The target is a plasmid stabilisation system protein from Methanomicrobiales.

Target sequence: MRYTLIYSKRAQRKLKRLPEEAAARIVRALELLAEEEYPHLQVKRLTNLPLFSLRVGTHRVILAFEHRQLVIMAVALDHRKNAYDNL

Starting antibody Fv, with VH and VL each numbered sequentially: VH: QVQLVQSGAEVKKPGASVKVSCKASGYDLRSILINWVRQAPGQGLEWMGDINMNSGDTQYDKKFQGRVTMTRDTSISTAYMELSRLRSDDTAVYYCARSHELGGILLSLIVWGQGTTVTVSS VL: DIQMTQSPSFLSASVGDRVTITCRASQGLDEGLAWYQQKPEKAPKRLIYAADTLSSGVPSRFSGSGSGTEFTLTISSLQPEDFATYYCQQYYSYPWTFGQGTKLEIK

Co-folded model of the target and the binder:
Amino acid sequence: MRYTLIYSKRAQRKLKRLPEEAAARIVRALELLAEEEYPHLQVKRLTNLPLFSLRVGTHRVILAFEHRQLVIMAVALDHRKNAYDNL
Amino acid sequence: QVQLVQSGAEVKKPGASVKVSCKASGYDLRSILINWVRQAPGQGLEWMGDINMNSGDTQYDKKFQGRVTMTRDTSISTAYMELSRLRSDDTAVYYCARSHELGGILLSLIVWGQGTTVTVSS
Amino acid sequence: DIQMTQSPSFLSASVGDRVTITCRASQGLDEGLAWYQQKPEKAPKRLIYAADTLSSGVPSRFSGSGSGTEFTLTISSLQPEDFATYYCQQYYSYPWTFGQGTKLEIK
Repeated sequence: MRYTLIYSKRAQRKLKRLPEEAAARIVRALELLAEEEYPHLQVKRLTNLPLFSLRVGTHRVILAFEHRQLVIMAVALDHRKNAYDNL
Repeated sequence: QVQLVQSGAEVKKPGASVKVSCKASGYDLRSILINWVRQAPGQGLEWMGDINMNSGDTQYDKKFQGRVTMTRDTSISTAYMELSRLRSDDTAVYYCARSHELGGILLSLIVWGQGTTVTVSS
Repeated sequence: DIQMTQSPSFLSASVGDRVTITCRASQGLDEGLAWYQQKPEKAPKRLIYAADTLSSGVPSRFSGSGSGTEFTLTISSLQPEDFATYYCQQYYSYPWTFGQGTKLEIK
């Protein structure tokens, strides 16, 4: 494992409130990311912030790379995901 | 849809053992914990322990440590709970229930089996 | 071990009533609290998890609230199918523990 996953309290609280299938997909995606040789290539950098995002299903995960840790800051509904779903 | 189907009712004498099975139909055992909860007649729910279906790791309530053994067979998606040295006050309905452990985060019990009645009498 | 105490242990109410069941923990749980409904000779069914999140398929007349050590389950307008026994359960730390239950009966 290249990075150690650290979940913030905010991220943990959100994961506990999600449907279990959605939470499982998010955690699995983050575990796979932490094992990547070049995880920065798999995420989008947020403008003017030292933070990154990863899209998982209808959710977006906000994260940071700190030393040998992948710090999960937040999980939120991805507003842009549903542009076509709202037709 | 994920379901839990338990083995049938058992009648045992004091001092014997019982082994109850719980088949986790559906799919994807990677994050699943099978919990065992019992309920004596007219009484509340009592957590006995759980088993991680992926790793086989167990947690037991100290009340049952030394008498309970929880195992699983991943090839048939089945968990087992064995309780030894049975006493009459072990008479109860034994439920299995599914929870998840995701990234070290424990989640609540989602799905319950139908229950297995175990009667311990002389 | 975290001790869970429900009140009341027994509640008699009429269809249409608003009922509240309280669960108190011996130490803080954050959001690690769930509510279950159990009808006679049936397995429990999860109603609420994470203290206030409604499980899929559970009617909106059920709601949960609270944090820390004090939690409530509320049924806003009691229906005939709601007469059952209700349990709170903490899943904050091992060993997991249940409240003693609240039996809700028809008046």

All structures and effects on binding described here are computed predictions, presumably reasonable but not measured.

## Variant 1

Within the binder, VH S31Y + VL G32D greatly increases predicted affinity for the target. Neither original residue makes a lasting contact. VH Tyr31 now lies against target Val27, Arg28 and Glu31, hydrogen-bonding to the last, while VL Asp32 forms a salt bridge with target Lys16. Elsewhere, VH Arg98 pairs with target Glu21, and VL Glu31 loses its bridge to target Arg13. Both larger side chains plausibly contribute by reaching unused surface, and both are carried forward.

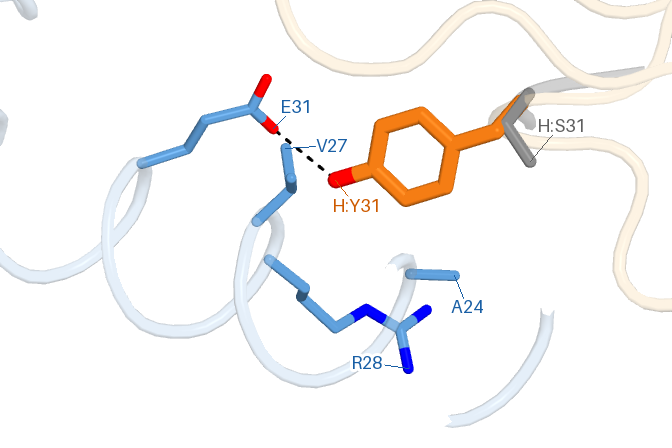
VH S31Y beside target Ala24, Val27, Arg28 and Glu31, with the old side chain gray, the new one orange and target residues blue. In every panel, a dashed line is a polar contact in that particular model; the text counts only contacts that most of the models share.

## Variant 2

After VH H100R + VH L102I, the binder is expected to hold the target far more loosely than the best design so far does. VH Arg100 adds salt bridges to target Glu20 and Glu21, and VH Ile102 keeps the leucine's contacts with target Ala23, Ala24 and Val27. However, VH Tyr31 loses its packing against target Val27 and Arg28, and VH Arg98 switches from target Glu21 to Glu20. These disturbances may outweigh the new charge pairs.

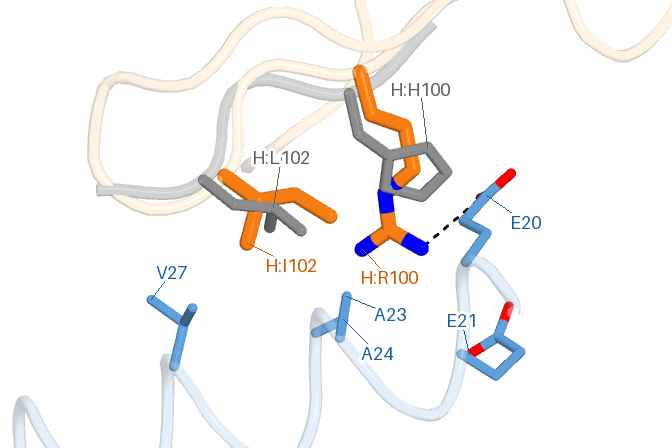
VH H100R + VH L102I with target Glu20, Glu21, Ala23, Ala24 and Val27.

## Variant 3

VH R30E + VL D30W probably impairs binding, according to the prediction. At VH position 30, glutamate turns a repulsion from target Arg28 into a salt bridge, but sits near the similarly charged target Glu31. The tryptophan gives up the bridge from VL Asp30 to target Lys9 and finds no stable partner. These costs seem to dominate, although VL Glu31 regains its bridge to target Arg13.

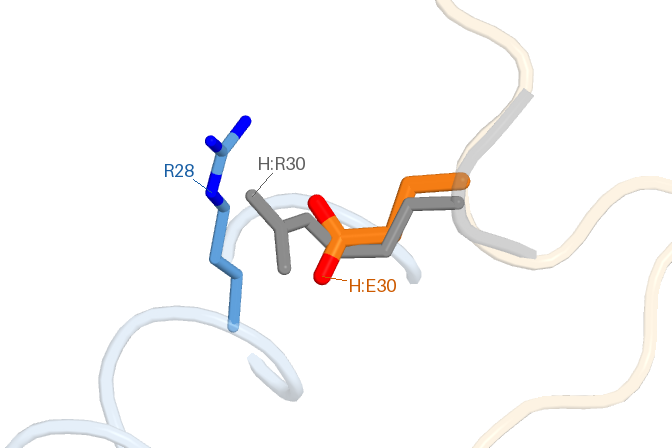
VH R30E beside target Arg28.

## Variant 4

The VH H100F + VH G103R change decreases the binder's computed affinity. VH Phe100 retains the histidine's contact with target Glu20 and adds Ala24. VH Arg103 bridges to target Glu31, whereas the glycine only grazes target Tyr7 and Val27. These gains do not explain the decline, though the loop may need glycine's flexibility or histidine's polarity.

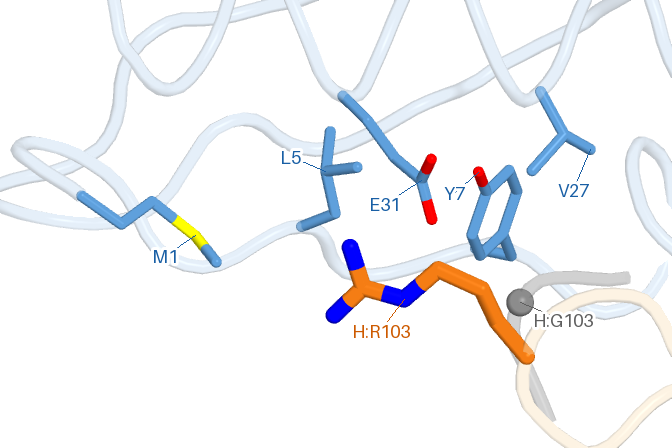
VH G103R with target Met1, Leu5, Tyr7, Val27 and Glu31.

## Variant 5

After VH Y31D + VL Y49N, the modelled binder grips much more loosely than the best design so far. VH Tyr31 had covered target Val27, Arg28 and Glu31, while the framework residue VL Tyr49 had rested on target Arg17 and hydrogen-bonded to the backbone of Arg17 and Leu18. The variant cannot be placed reliably on the target, but short polar side chains presumably lack the rings' reach and surface.

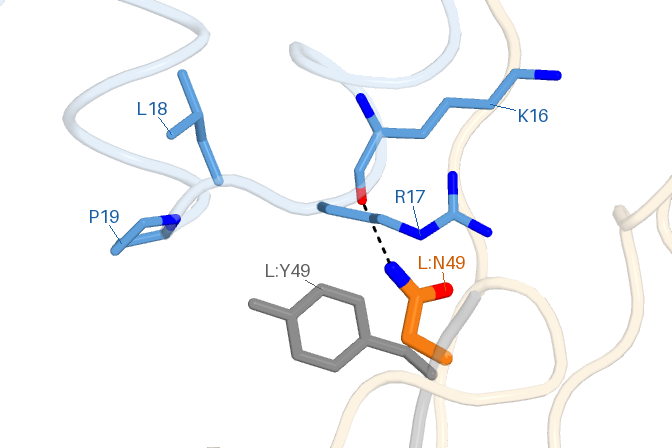
VL Y49N with target Lys16, Arg17, Leu18 and Pro19.

## Variant 6

VL Y49W + VL D52E is predicted to impair binding severely. Both original residues engage target Arg17, the tyrosine through packing and a backbone hydrogen bond, the aspartate through a salt bridge. No dependable arrangement of the complex emerges, so the new contacts are unknown. Since the edits preserve aromaticity and charge, the result suggests that exact size and geometry matter here.

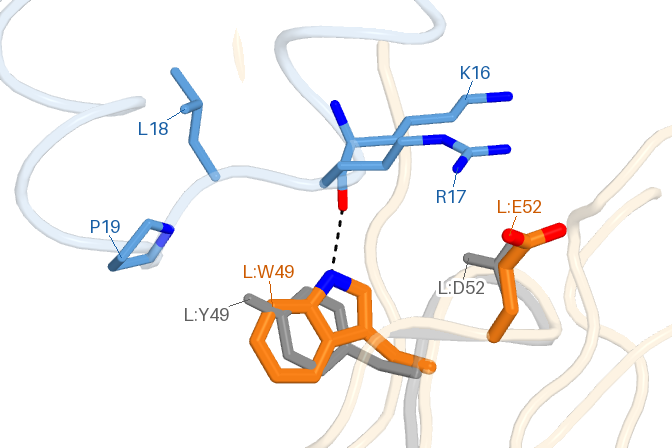
VL Y49W + VL D52E with target Lys16, Arg17, Leu18 and Pro19.

## Variant 7

Within the binder, VH I110P + VL Y49D sharply decreases expected affinity. The edits remove an isoleucine lying against target Glu20 and the tyrosine holding target Arg17, leaving the binder's position uncertain. Proline may distort CDR-H3, and aspartate may be a poor substitute for the ring despite the nearby positive charge.

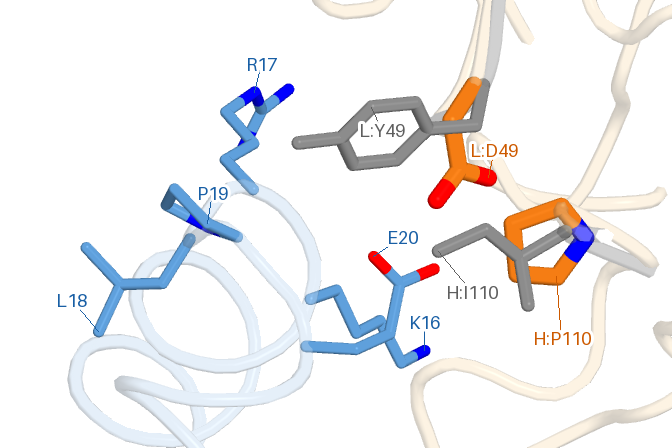
VH I110P + VL Y49D laid onto the earlier design's pose, with target Lys16, Arg17, Leu18, Pro19 and Glu20.

## Variant 8

With VH R30I + VH G104V, the predicted hold on the target is far looser than that of the best design so far. VH Arg30 had faced the like charge of target Arg28, and VH Gly104 had no persistent contact. Neither explains the loss, and the new complex is too uncertain to interpret. Branched valine may prevent a CDR-H3 conformation that glycine allows.

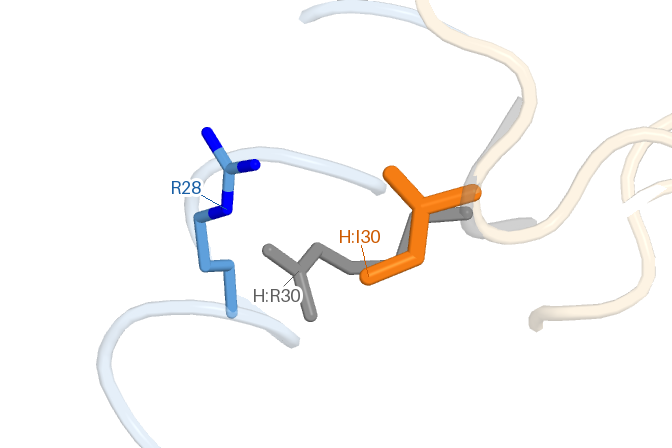
VH R30I laid onto the earlier design's pose, beside target Arg28.

## Variant 9

VH D28E + VL L29I probably improves binding, as modelled. VH Asp28 had formed a salt bridge with target Arg28 that the longer glutamate does not maintain, and neither side chain at VL position 29 consistently touches the target. The contacts leave the gain unexplained, although subtle loop adjustments are possible. Both edits join the best design so far.

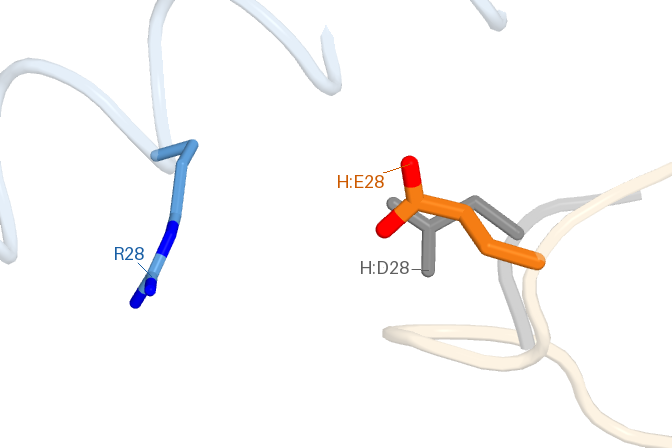
VH D28E beside target Arg28.

## Variant 10

The VH H100S + VL Y49M change lowers predicted affinity. The small VH Ser100 loses the histidine's contact with target Glu20. VL Met49 still lies against target Arg17, now joined by VL Ala50, but lacks the tyrosine's hydrogen bond to the target backbone. Either loss could account for the decline.

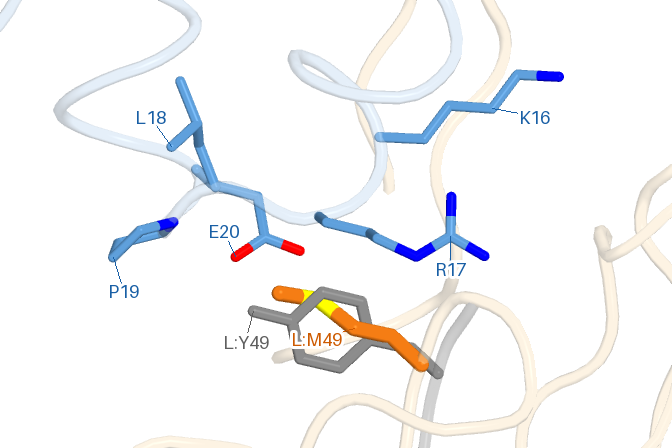
VL Y49M with target Lys16, Arg17, Leu18, Pro19 and Glu20.

## Variant 11

After VH R30E + VL D52Q, the binder is computed to hold on about as tightly as the best design so far. VH Glu30 again bridges to target Arg28 while approaching target Glu31. Neutral VL Gln52 loses the salt bridge to target Arg17, which also loses a hydrogen bond to the VL Ala50 backbone but pairs with VL Glu31. VH Tyr31 slips off target Ala24. Gains and losses may cancel, and neither edit is kept.

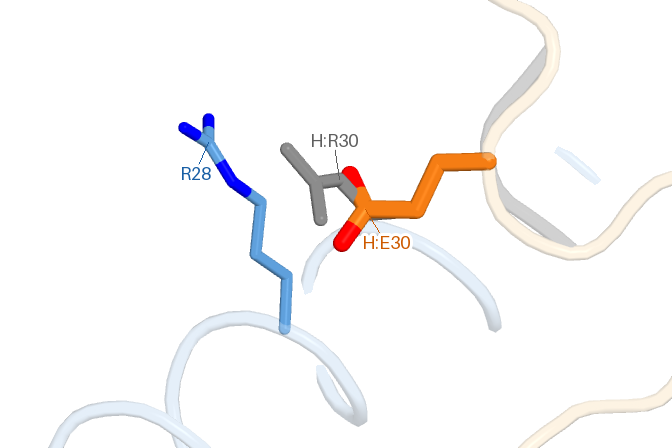
VH R30E next to target Arg28.

## Variant 12

VH R98P + VL D32N is expected to impair binding greatly. The edits remove the charges behind the bridges from VH Arg98 to target Glu21 and from VL Asp32 to target Lys16, and no trustworthy placement results. Lost attraction is a plausible cause, as is backbone strain from proline at the base of CDR-H3.

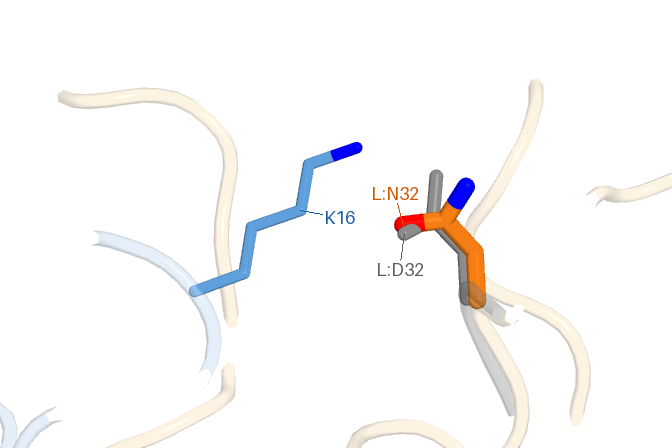
VL D32N laid onto the earlier design's pose, beside target Lys16.

## Variant 13

Within the binder, VL D32I + VL A50S greatly decreases modelled affinity. VL Ile32 still touches target Lys16 but cannot form the aspartate's salt bridge. VL Ser50 trades the alanine's backbone hydrogen bond with target Arg17 for packing there and a bond to the backbone of target Lys16. The missing charge is the likelier cause, consistent with the other edits at VL position 32, though none isolates it.

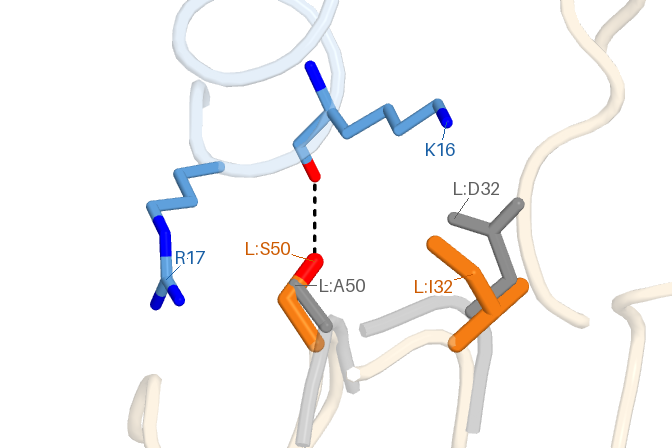
VL D32I + VL A50S with target Lys16 and Arg17.

## Variant 14

After VH E101N + VH I110N, the binder is predicted to hold the target more tightly than the best design so far does. VH Asn110 preserves the isoleucine's packing against target Glu20 and adds a hydrogen bond, suggesting that an amide suits this acidic neighbour. VH position 101 has no regular partner before or after, though removing its charge could also help. VL Glu31 recovers its bridge to target Arg13. Both edits are carried forward.

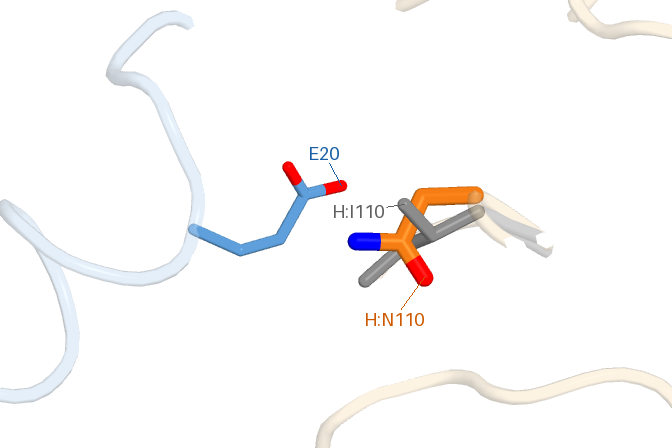
VH I110N beside target Glu20.

## Variant 15

VH R30Q + VH Y31E probably weakens binding, by the computed estimate. VH Gln30 relieves the repulsion from target Arg28 but now scarcely reaches it. VH Glu31 keeps none of the tyrosine's contacts with target Ala24, Val27, Arg28 and Glu31. Losing the ring likely outweighs a new contact between VH Ile105 and target Leu15.

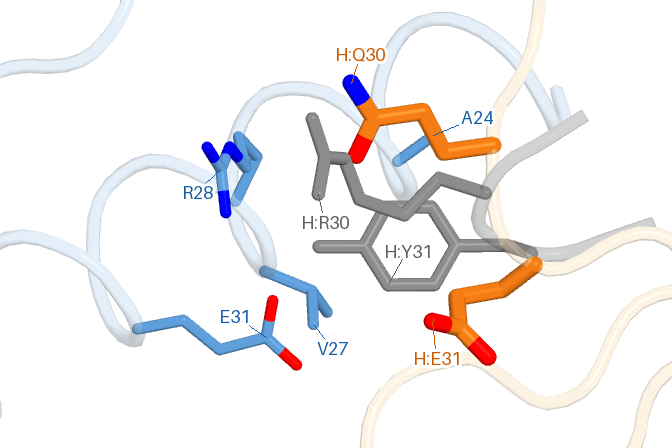
VH R30Q + VH Y31E with target Ala24, Val27, Arg28 and Glu31.

## The final design

The best design overall is variant 14, which carries VH D28E + S31Y + E101N + I110N and VL L29I + G32D. It is predicted to bind far better than the start, with a confidently modelled interface.

Final sequence: VH: QVQLVQSGAEVKKPGASVKVSCKASGYELRYILINWVRQAPGQGLEWMGDINMNSGDTQYDKKFQGRVTMTRDTSISTAYMELSRLRSDDTAVYYCARSHNLGGILLSLNVWGQGTTVTVSS VL: DIQMTQSPSFLSASVGDRVTITCRASQGIDEDLAWYQQKPEKAPKRLIYAADTLSSGVPSRFSGSGSGTEFTLTISSLQPEDFATYYCQQYYSYPWTFGQGTKLEIK

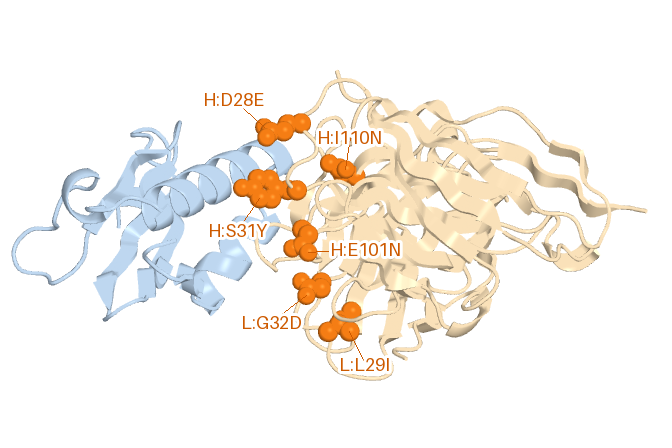
The whole final complex, with the target pale blue, the binder pale orange and side chains that differ from the start as orange spheres.

Because every variant pairs its edits, individual preferences remain inferences. Against the target's basic stretch, the predictions favor acidic side chains: VL Asp30, Glu31, Asp32 and Asp52 meet target Lys9, Arg13, Lys16 and Arg17, respectively. They also favor tyrosines that both pack and hydrogen-bond, at VL position 49 beside target Arg17 and at VH position 31 along the target helix from Ala24 to Glu31.

In CDR-H3, aliphatic side chains supply the packing, with VH Leu102 on target Ala23, Ala24 and Val27, and VH Ile105 and Leu107 against target Lys16. Target Glu20 appears best served by polar or basic partners, namely VH His100, VH Asn110 and VL Arg46.

The predictions argue against replacing either tyrosine, removing the charge at VL position 30 or 32, placing proline at the ends of CDR-H3, or enlarging its glycines. They also give little reason to add salt bridges at the expense of existing packing.